Biochemist: How does this starting nanobody sit on its target, a bacterial HEPN domain-containing protein?

Target: MDAKRSLVRNWIMKARRDLLSAKKLARGKELYLDTAIYHCQQLAEKVIKGWLVYNDIPFSKTHDLRLLVALAAETETRFNEWLDAAEQITPYATAYRYPGEVLEPTEEEYQKVFKAAVDFYGFVCSLLPPELTVP

Starting nanobody: QVQLQESGGGLVQPGGSLRLSCAASGRISGIGVGSWFRQAPGKEREFVATAIFSSGMIFYADSVQGRFTVSRDNAKNTVYLQMNSLKPEDTAVYYCAIMAWDYDYDLLHYWGQGTQVTVSS

Modelled complex:
Amino acid sequence: MDAKRSLVRNWIMKARRDLLSAKKLARGKELYLDTAIYHCQQLAEKVIKGWLVYNDIPFSKTHDLRLLVALAAETETRFNEWLDAAEQITPYATAYRYPGEVLEPTEEEYQKVFKAAVDFYGFVCSLLPPELTVP
Amino acid sequence: QVQLQESGGGLVQPGGSLRLSCAASGRISGIGVGSWFRQAPGKEREFVATAIFSSGMIFYADSVQGRFTVSRDNAKNTVYLQMNSLKPEDTAVYYCAIMAWDYDYDLLHYWGQGTQVTVSS
Repeated sequence: MDAKRSLVRNWIMKARRDLLSAKKLARGKELYLDTAIYHCQQLAEKVIKGWLVYNDIPFSKTHDLRLLVALAAETETRFNEWLDAAEQITPYATAYRYPGEVLEPTEEEYQKVFKAAVDFYGFVCSLLPPELTVP
Repeated sequence: QVQLQESGGGLVQPGGSLRLSCAASGRISGIGVGSWFRQAPGKEREFVATAIFSSGMIFYADSVQGRFTVSRDNAKNTVYLQMNSLKPEDTAVYYCAIMAWDYDYDLLHYWGQGTQVTVSS
């Protein structure tokens, strides 16, 4: 496996670890939804960065999925269908990371974001060679 | 260990129809994504269709839009590609790929060995 394909695979494997972390934090006796929802944003960010690397598309250091999805859509127009999901997920790069009026998302809010992030992860992985998306 | 078995390929006349099946065997708790690719002799593998089942979003290559349909049967852990109005340029090996949930709460990608579709007059 060449160096670029190894780097892409590493991005996808890190995204997978965010998926597993979110699931682990969102179940059991004690729920850590503030942290779990952050990992949902990280899942989406890392998977699209992996795809951008695969396609030799340079990108800035950003957590803003709207910018990353719009950039990807210039090459792969099917990414345009994910702009609403990008808008939905992007705030959780920073939300609930600091004390405020609301300390944690509801389970309903978490599940909506988790669904959007996982669906996006699945879509992006479906555009990559399968060998780059297996552990 | 999950394995995919594609079936339903074969020889068909132009204008005909085929239904490809992609059955997952092994321990999975659900199929999240079903995808189809194809590779004609001397060409690179190309995207045909992807379905994101939880959202109901389905994407088709322009060359098959309106002629091909992706679906699933969760009870059988199977993804389908219904191919109508087949043309000689649809001749290819068709590959199924799925992303399925396992019992370790992971969403893992699996892919098949391919099935030949030949459209000839």

Structural biologist: All the structures and outcomes here are computed predictions, untested by experiment. Numbering runs sequentially along each chain, without an antibody scheme.

The nanobody lies against a mostly helical surface. In CDR2, I52, M57 and F59 cover a patch around the target's W82 and F123, while T50 and S54 hydrogen-bond to target S126 and D119, respectively. In CDR3, M99 and L107 meet target Y121, W101 rests against target K23 and V118, and D106 forms a salt bridge with target R16. Binder L108 and H109 reach the target's C-terminal end.

Biochemist: What does L107I do in CDR3?

Structural biologist: This variant is predicted to bind much more weakly. Leucine lies against target Y121, whereas isoleucine shifts to target L19 and L20, with a backbone hydrogen bond to R16. Binder F59 also loses target W82. Branching nearer the backbone may reseat the loop unfavorably. The starting design remains the running best.

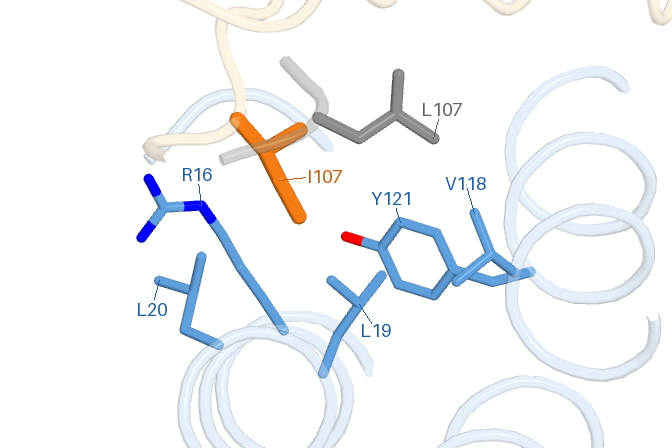
L107I near target R16, L19, L20 and Y121, with the old side chain gray, the new one orange and target residues blue. These views use one predicted model apiece and draw its polar contacts as dashes; only those that persist from model to model count as bonds in the text.

Biochemist: And S55I/Y105F/D106A?

Structural biologist: Predicted affinity is far lower, and no reliable binding pose emerges. Originally, S55 only grazes target K115 and D119, Y105 leans on target R27, and D106 meets target R16 and L20. Alanine cannot form the salt bridge, a plausible cost, but the edits cannot be judged separately. None is kept.

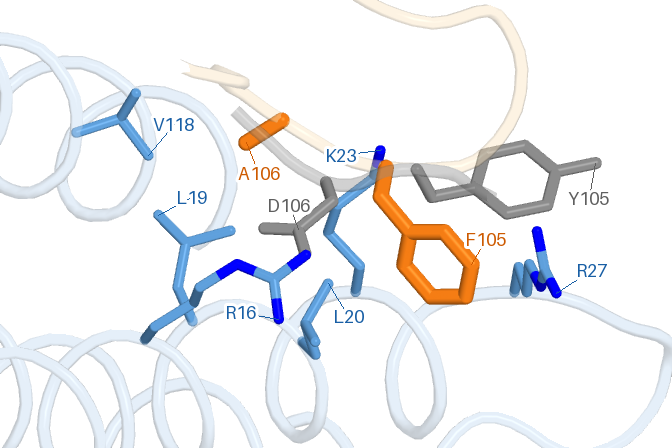
Y105F and D106A with target R16, L20, K23 and R27.

Biochemist: What about G32H in CDR1?

Structural biologist: It is expected to help. Glycine has no lasting contact with the target, while histidine reaches target V118 and hydrogen-bonds to D119. A ring with polar nitrogens seems suited to this spot, where a hydrophobic residue adjoins an acid. Although binder D106 loses its salt bridge, this variant becomes the running best.

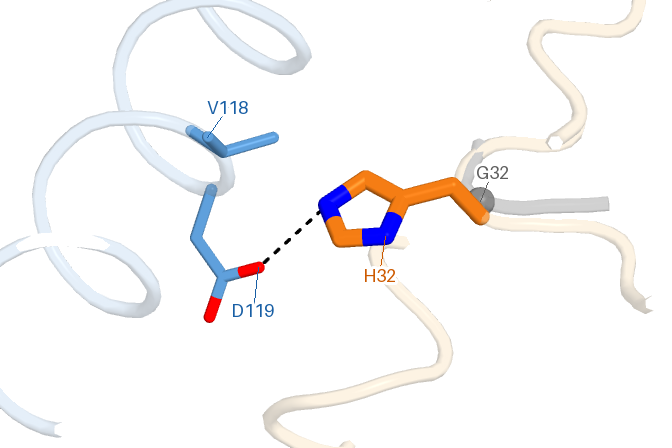
G32H beside target V118 and D119.

Biochemist: With H32 in place, how does M99L fare in CDR3?

Structural biologist: Predicted affinity is about the same. Methionine touches target Y121, G122 and C125, and leucine retains only Y121, suggesting that the other contacts add little. The running best keeps methionine.

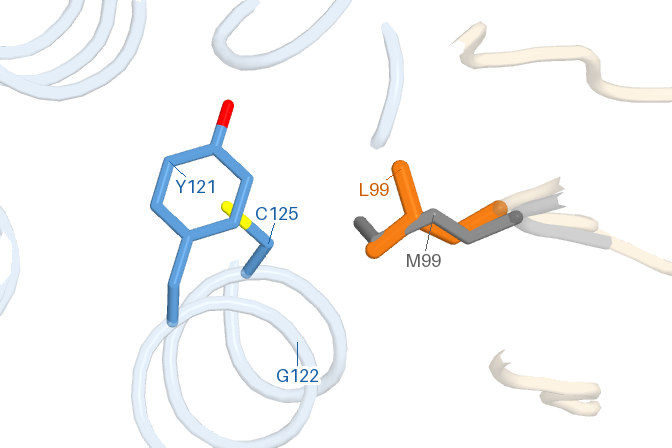
M99L with target Y121, G122 and C125.

Biochemist: What happens with F59S in CDR2?

Structural biologist: That makes a much poorer predicted binder. Phenylalanine spans target R78, E81, W82 and F123, a patch that serine hardly reaches. The backbone of binder Y60 also loses its hydrogen bond to target R78. A small polar group probably leaves the aromatic surface poorly covered, and F59 stays.

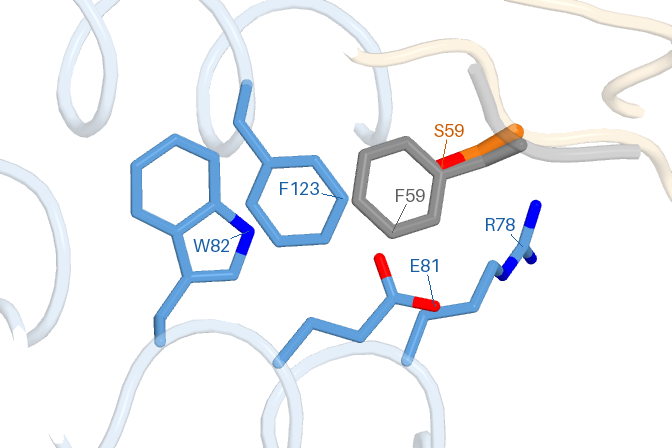
F59S with target R78, E81, W82 and F123.

Biochemist: In the same loop, what about T50V/I52D/S55E?

Structural biologist: Together they are expected to hurt badly, and the variant cannot be placed on the target with confidence. Valine lacks the hydroxyl that T50 offers target S126. I52 normally lies against target W82, D119 and F123, and S55 is also near D119, so acids at these positions could repel that aspartate. These are inferences from the earlier pose, and no single edit can be blamed. All are dropped.

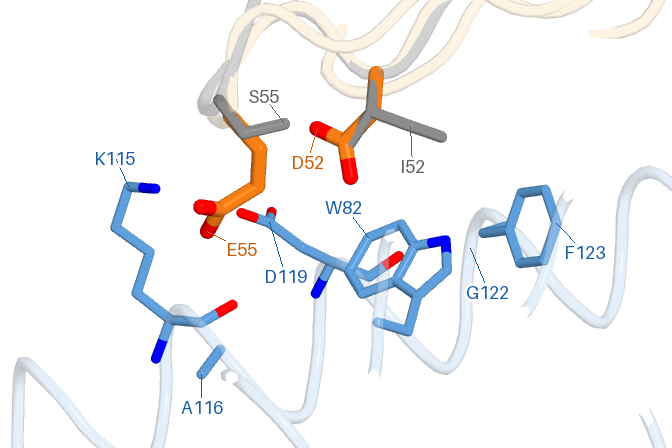
I52D and S55E, laid onto the earlier design's pose, near target W82, K115, D119 and F123.

Biochemist: And T50K alone?

Structural biologist: Predicted affinity is much lower, again without a trustworthy pose. Threonine both nestles against target S126 and hydrogen-bonds to it. A long, charged lysine probably cannot fit that space, so T50 is retained.

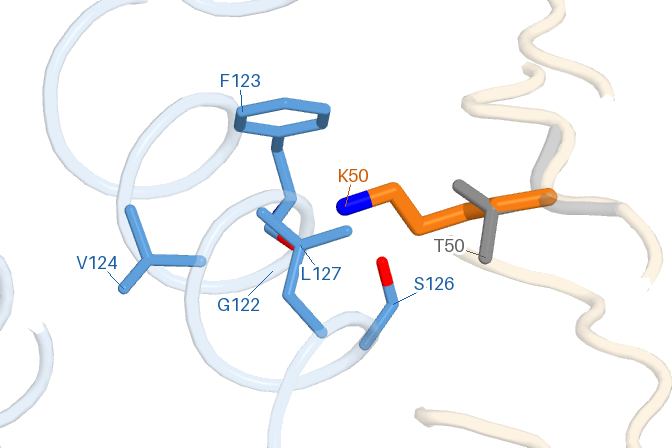
T50K, superimposed on the earlier design's pose, near target F123, S126 and L127.

Biochemist: How does F59E compare with the running best?

Structural biologist: It is predicted to bind far more weakly. Glutamate still reaches target R78 and F123, but it gives up W82 and brings a negative charge close to target E81. Lost aromatic packing and repulsion may both contribute. The edit is discarded.

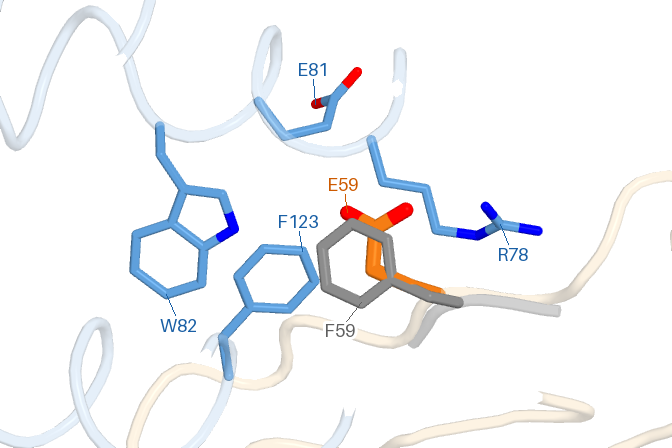
F59E among target R78, E81, W82 and F123.

Biochemist: What does H109P do near the end of CDR3?

Structural biologist: It gives a better predicted binder. Histidine in the running best lies against target V134 and P135, while proline sits against T133 and V134. Binder L108 picks up target P135, and D106 regains target L20 and the R16 salt bridge, although the L107 backbone loses its hydrogen bond to R16. Proline's rigid ring may hold the loop in a favorable shape. The running best now carries G32H/H109P.

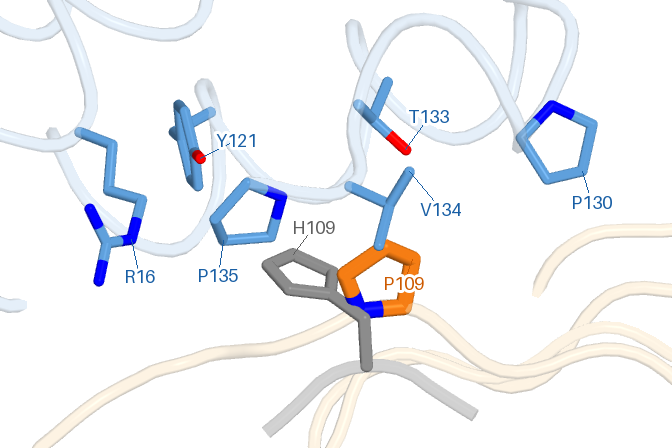
H109P with target R16, T133, V134 and P135.

Biochemist: Back in CDR1, what about H32S?

Structural biologist: That edit is expected to hurt. Serine only brushes target D119, losing histidine's hydrogen bond there and its contact with target V118. Like glycine, it seems too small to span the gap. H32 stays.

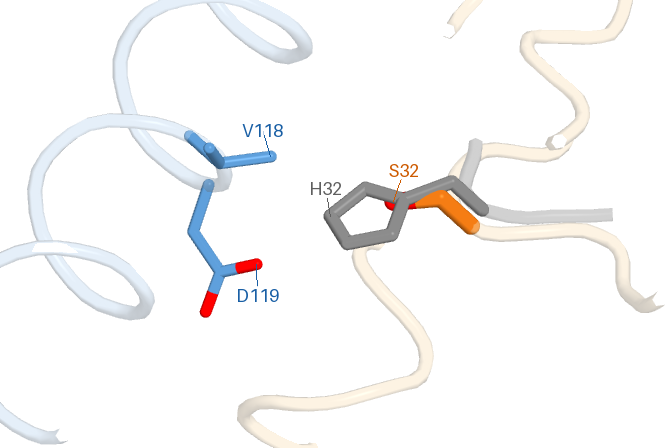
H32S beside target V118 and D119.

Biochemist: And P109E?

Structural biologist: The variant is a far poorer predicted binder. Glutamate hydrogen-bonds to target T133 but loses proline's packing against T133 and V134, and binder D106 slips off target L20. The new bond apparently cannot make up for the lost packing or loop restraint. P109 is kept.

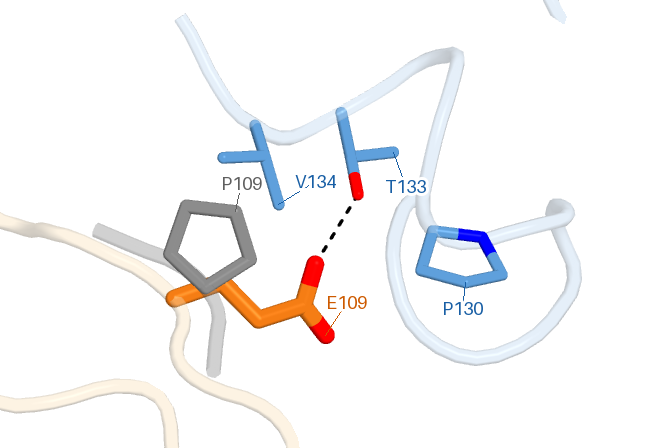
P109E near target P130, T133 and V134.

Biochemist: What comes of M99L/D102R/Y105G, all in CDR3?

Structural biologist: This variant is predicted to bind more tightly. L99 keeps target Y121 while releasing G122 and C125. Neither aspartate nor arginine at 102 makes a persistent target contact. G105 gives up tyrosine's contact with target L20 but preserves the backbone hydrogen bond to target K23.

The contacts don't explain the gain. M99L alone makes little difference in the earlier design, and glycine might ease a turn in the loop, but no edit can be given the credit. All three enter the running best.

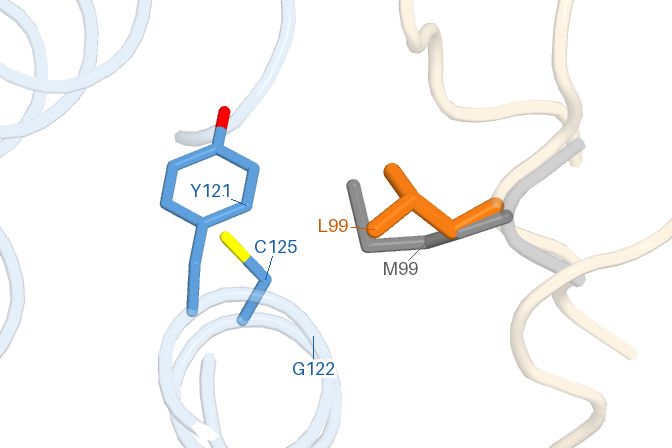
The M99L edit of this variant, with target Y121, G122 and C125.

Biochemist: What does R102L do from there?

Structural biologist: Predicted affinity is essentially unchanged. Neither side chain engages the target steadily, though binder L107 loses its contact with target L19. A positive charge at 102 therefore seems unnecessary. The running best retains R102.

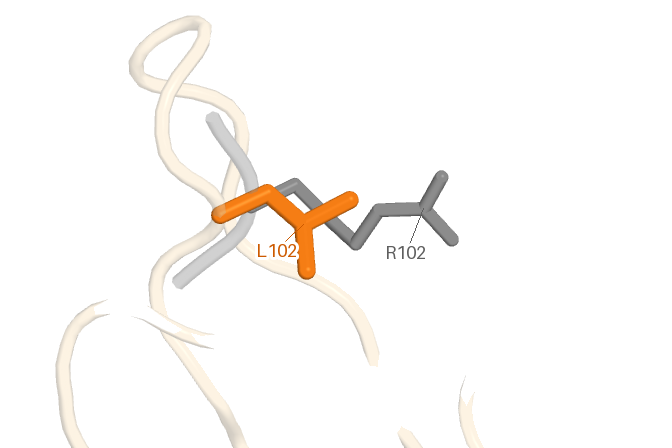
R102L, with no target residue close enough to be drawn.

Biochemist: How about S54N/G105R/P109V?

Structural biologist: It is predicted to bind much more weakly. N54 loses serine's hydrogen bond to target D119. R105 loses the backbone hydrogen bond to target K23 and puts a positive charge near target R27. V109 touches target T133 and V134, as proline does. Elsewhere, binder W101 loses target V118, and D106 loses target L20 and the R16 salt bridge. Missing bonds, repulsion and a looser loop could each contribute. None of these edits is kept.

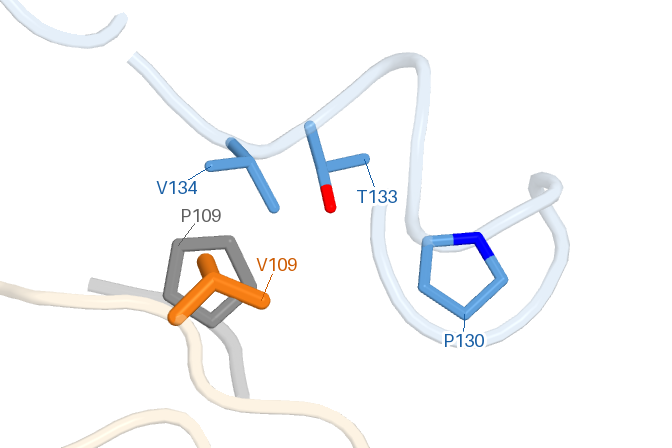
P109V near target P130, T133 and V134.

Biochemist: And F59V?

Structural biologist: Predicted affinity is lower. Valine holds on to target R78 and F123 but no longer reaches E81 or W82. Alongside the serine and glutamate results, this suggests that the patch favors a side chain that is large as well as hydrophobic. F59 remains.

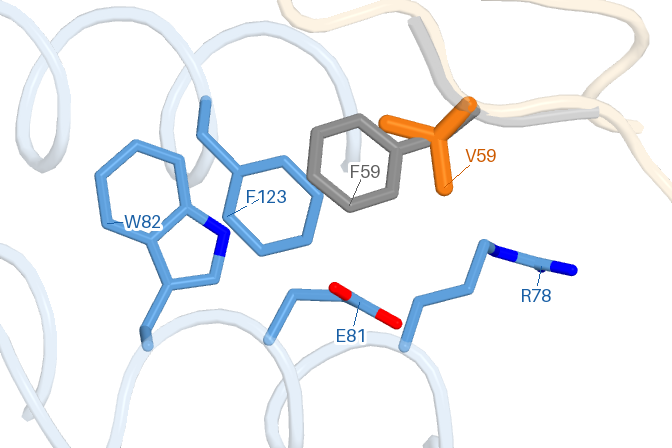
F59V with target R78, E81, W82 and F123.

Biochemist: Which design is best overall?

Structural biologist: The one carrying G32H/M99L/D102R/Y105G/H109P. It is predicted to bind far more tightly than the start, and its interface is modelled with confidence.

Final nanobody: QVQLQESGGGLVQPGGSLRLSCAASGRISGIHVGSWFRQAPGKEREFVATAIFSSGMIFYADSVQGRFTVSRDNAKNTVYLQMNSLKPEDTAVYYCAILAWRYDGDLLPYWGQGTQVTVSS

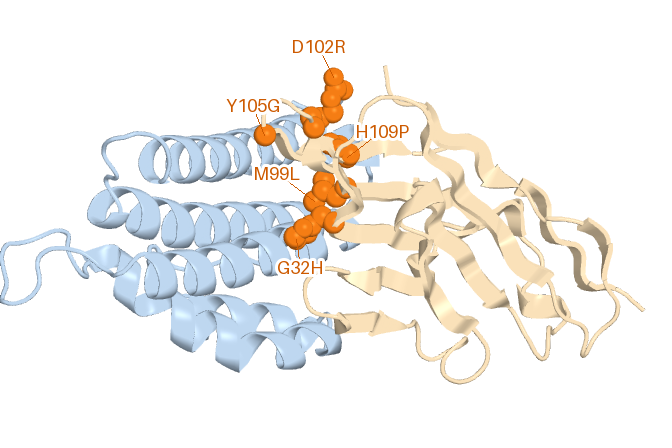
The whole final complex, with the target pale blue, the binder pale orange and side chains that differ from the start as orange spheres.

Biochemist: So what does this target want from a binder?

Structural biologist: The predictions favor a large aromatic at binder position 59, beside hydrophobic I52, over target W82 and F123. They favor histidine at 32 to reach target V118 and D119, and compact threonine at 50 against target S126. S54 also hydrogen-bonds to target D119, although its contribution, like that of I52, is never isolated.

In CDR3, they favor leucine at 107 and either leucine or methionine at 99 against target Y121, with proline at 109 beside target T133 and V134. Acidic D106 facing target R16 and glycine at 105 belong to the preferred arrangement, on evidence from combined edits only. Position 102 accepts arginine or leucine.

They argue against shrinking 32 or 59, lysine at 50, isoleucine at 107 and glutamate at 109. They also suggest keeping acids away from target E81 and, less certainly, D119, and positive charge away from target R27.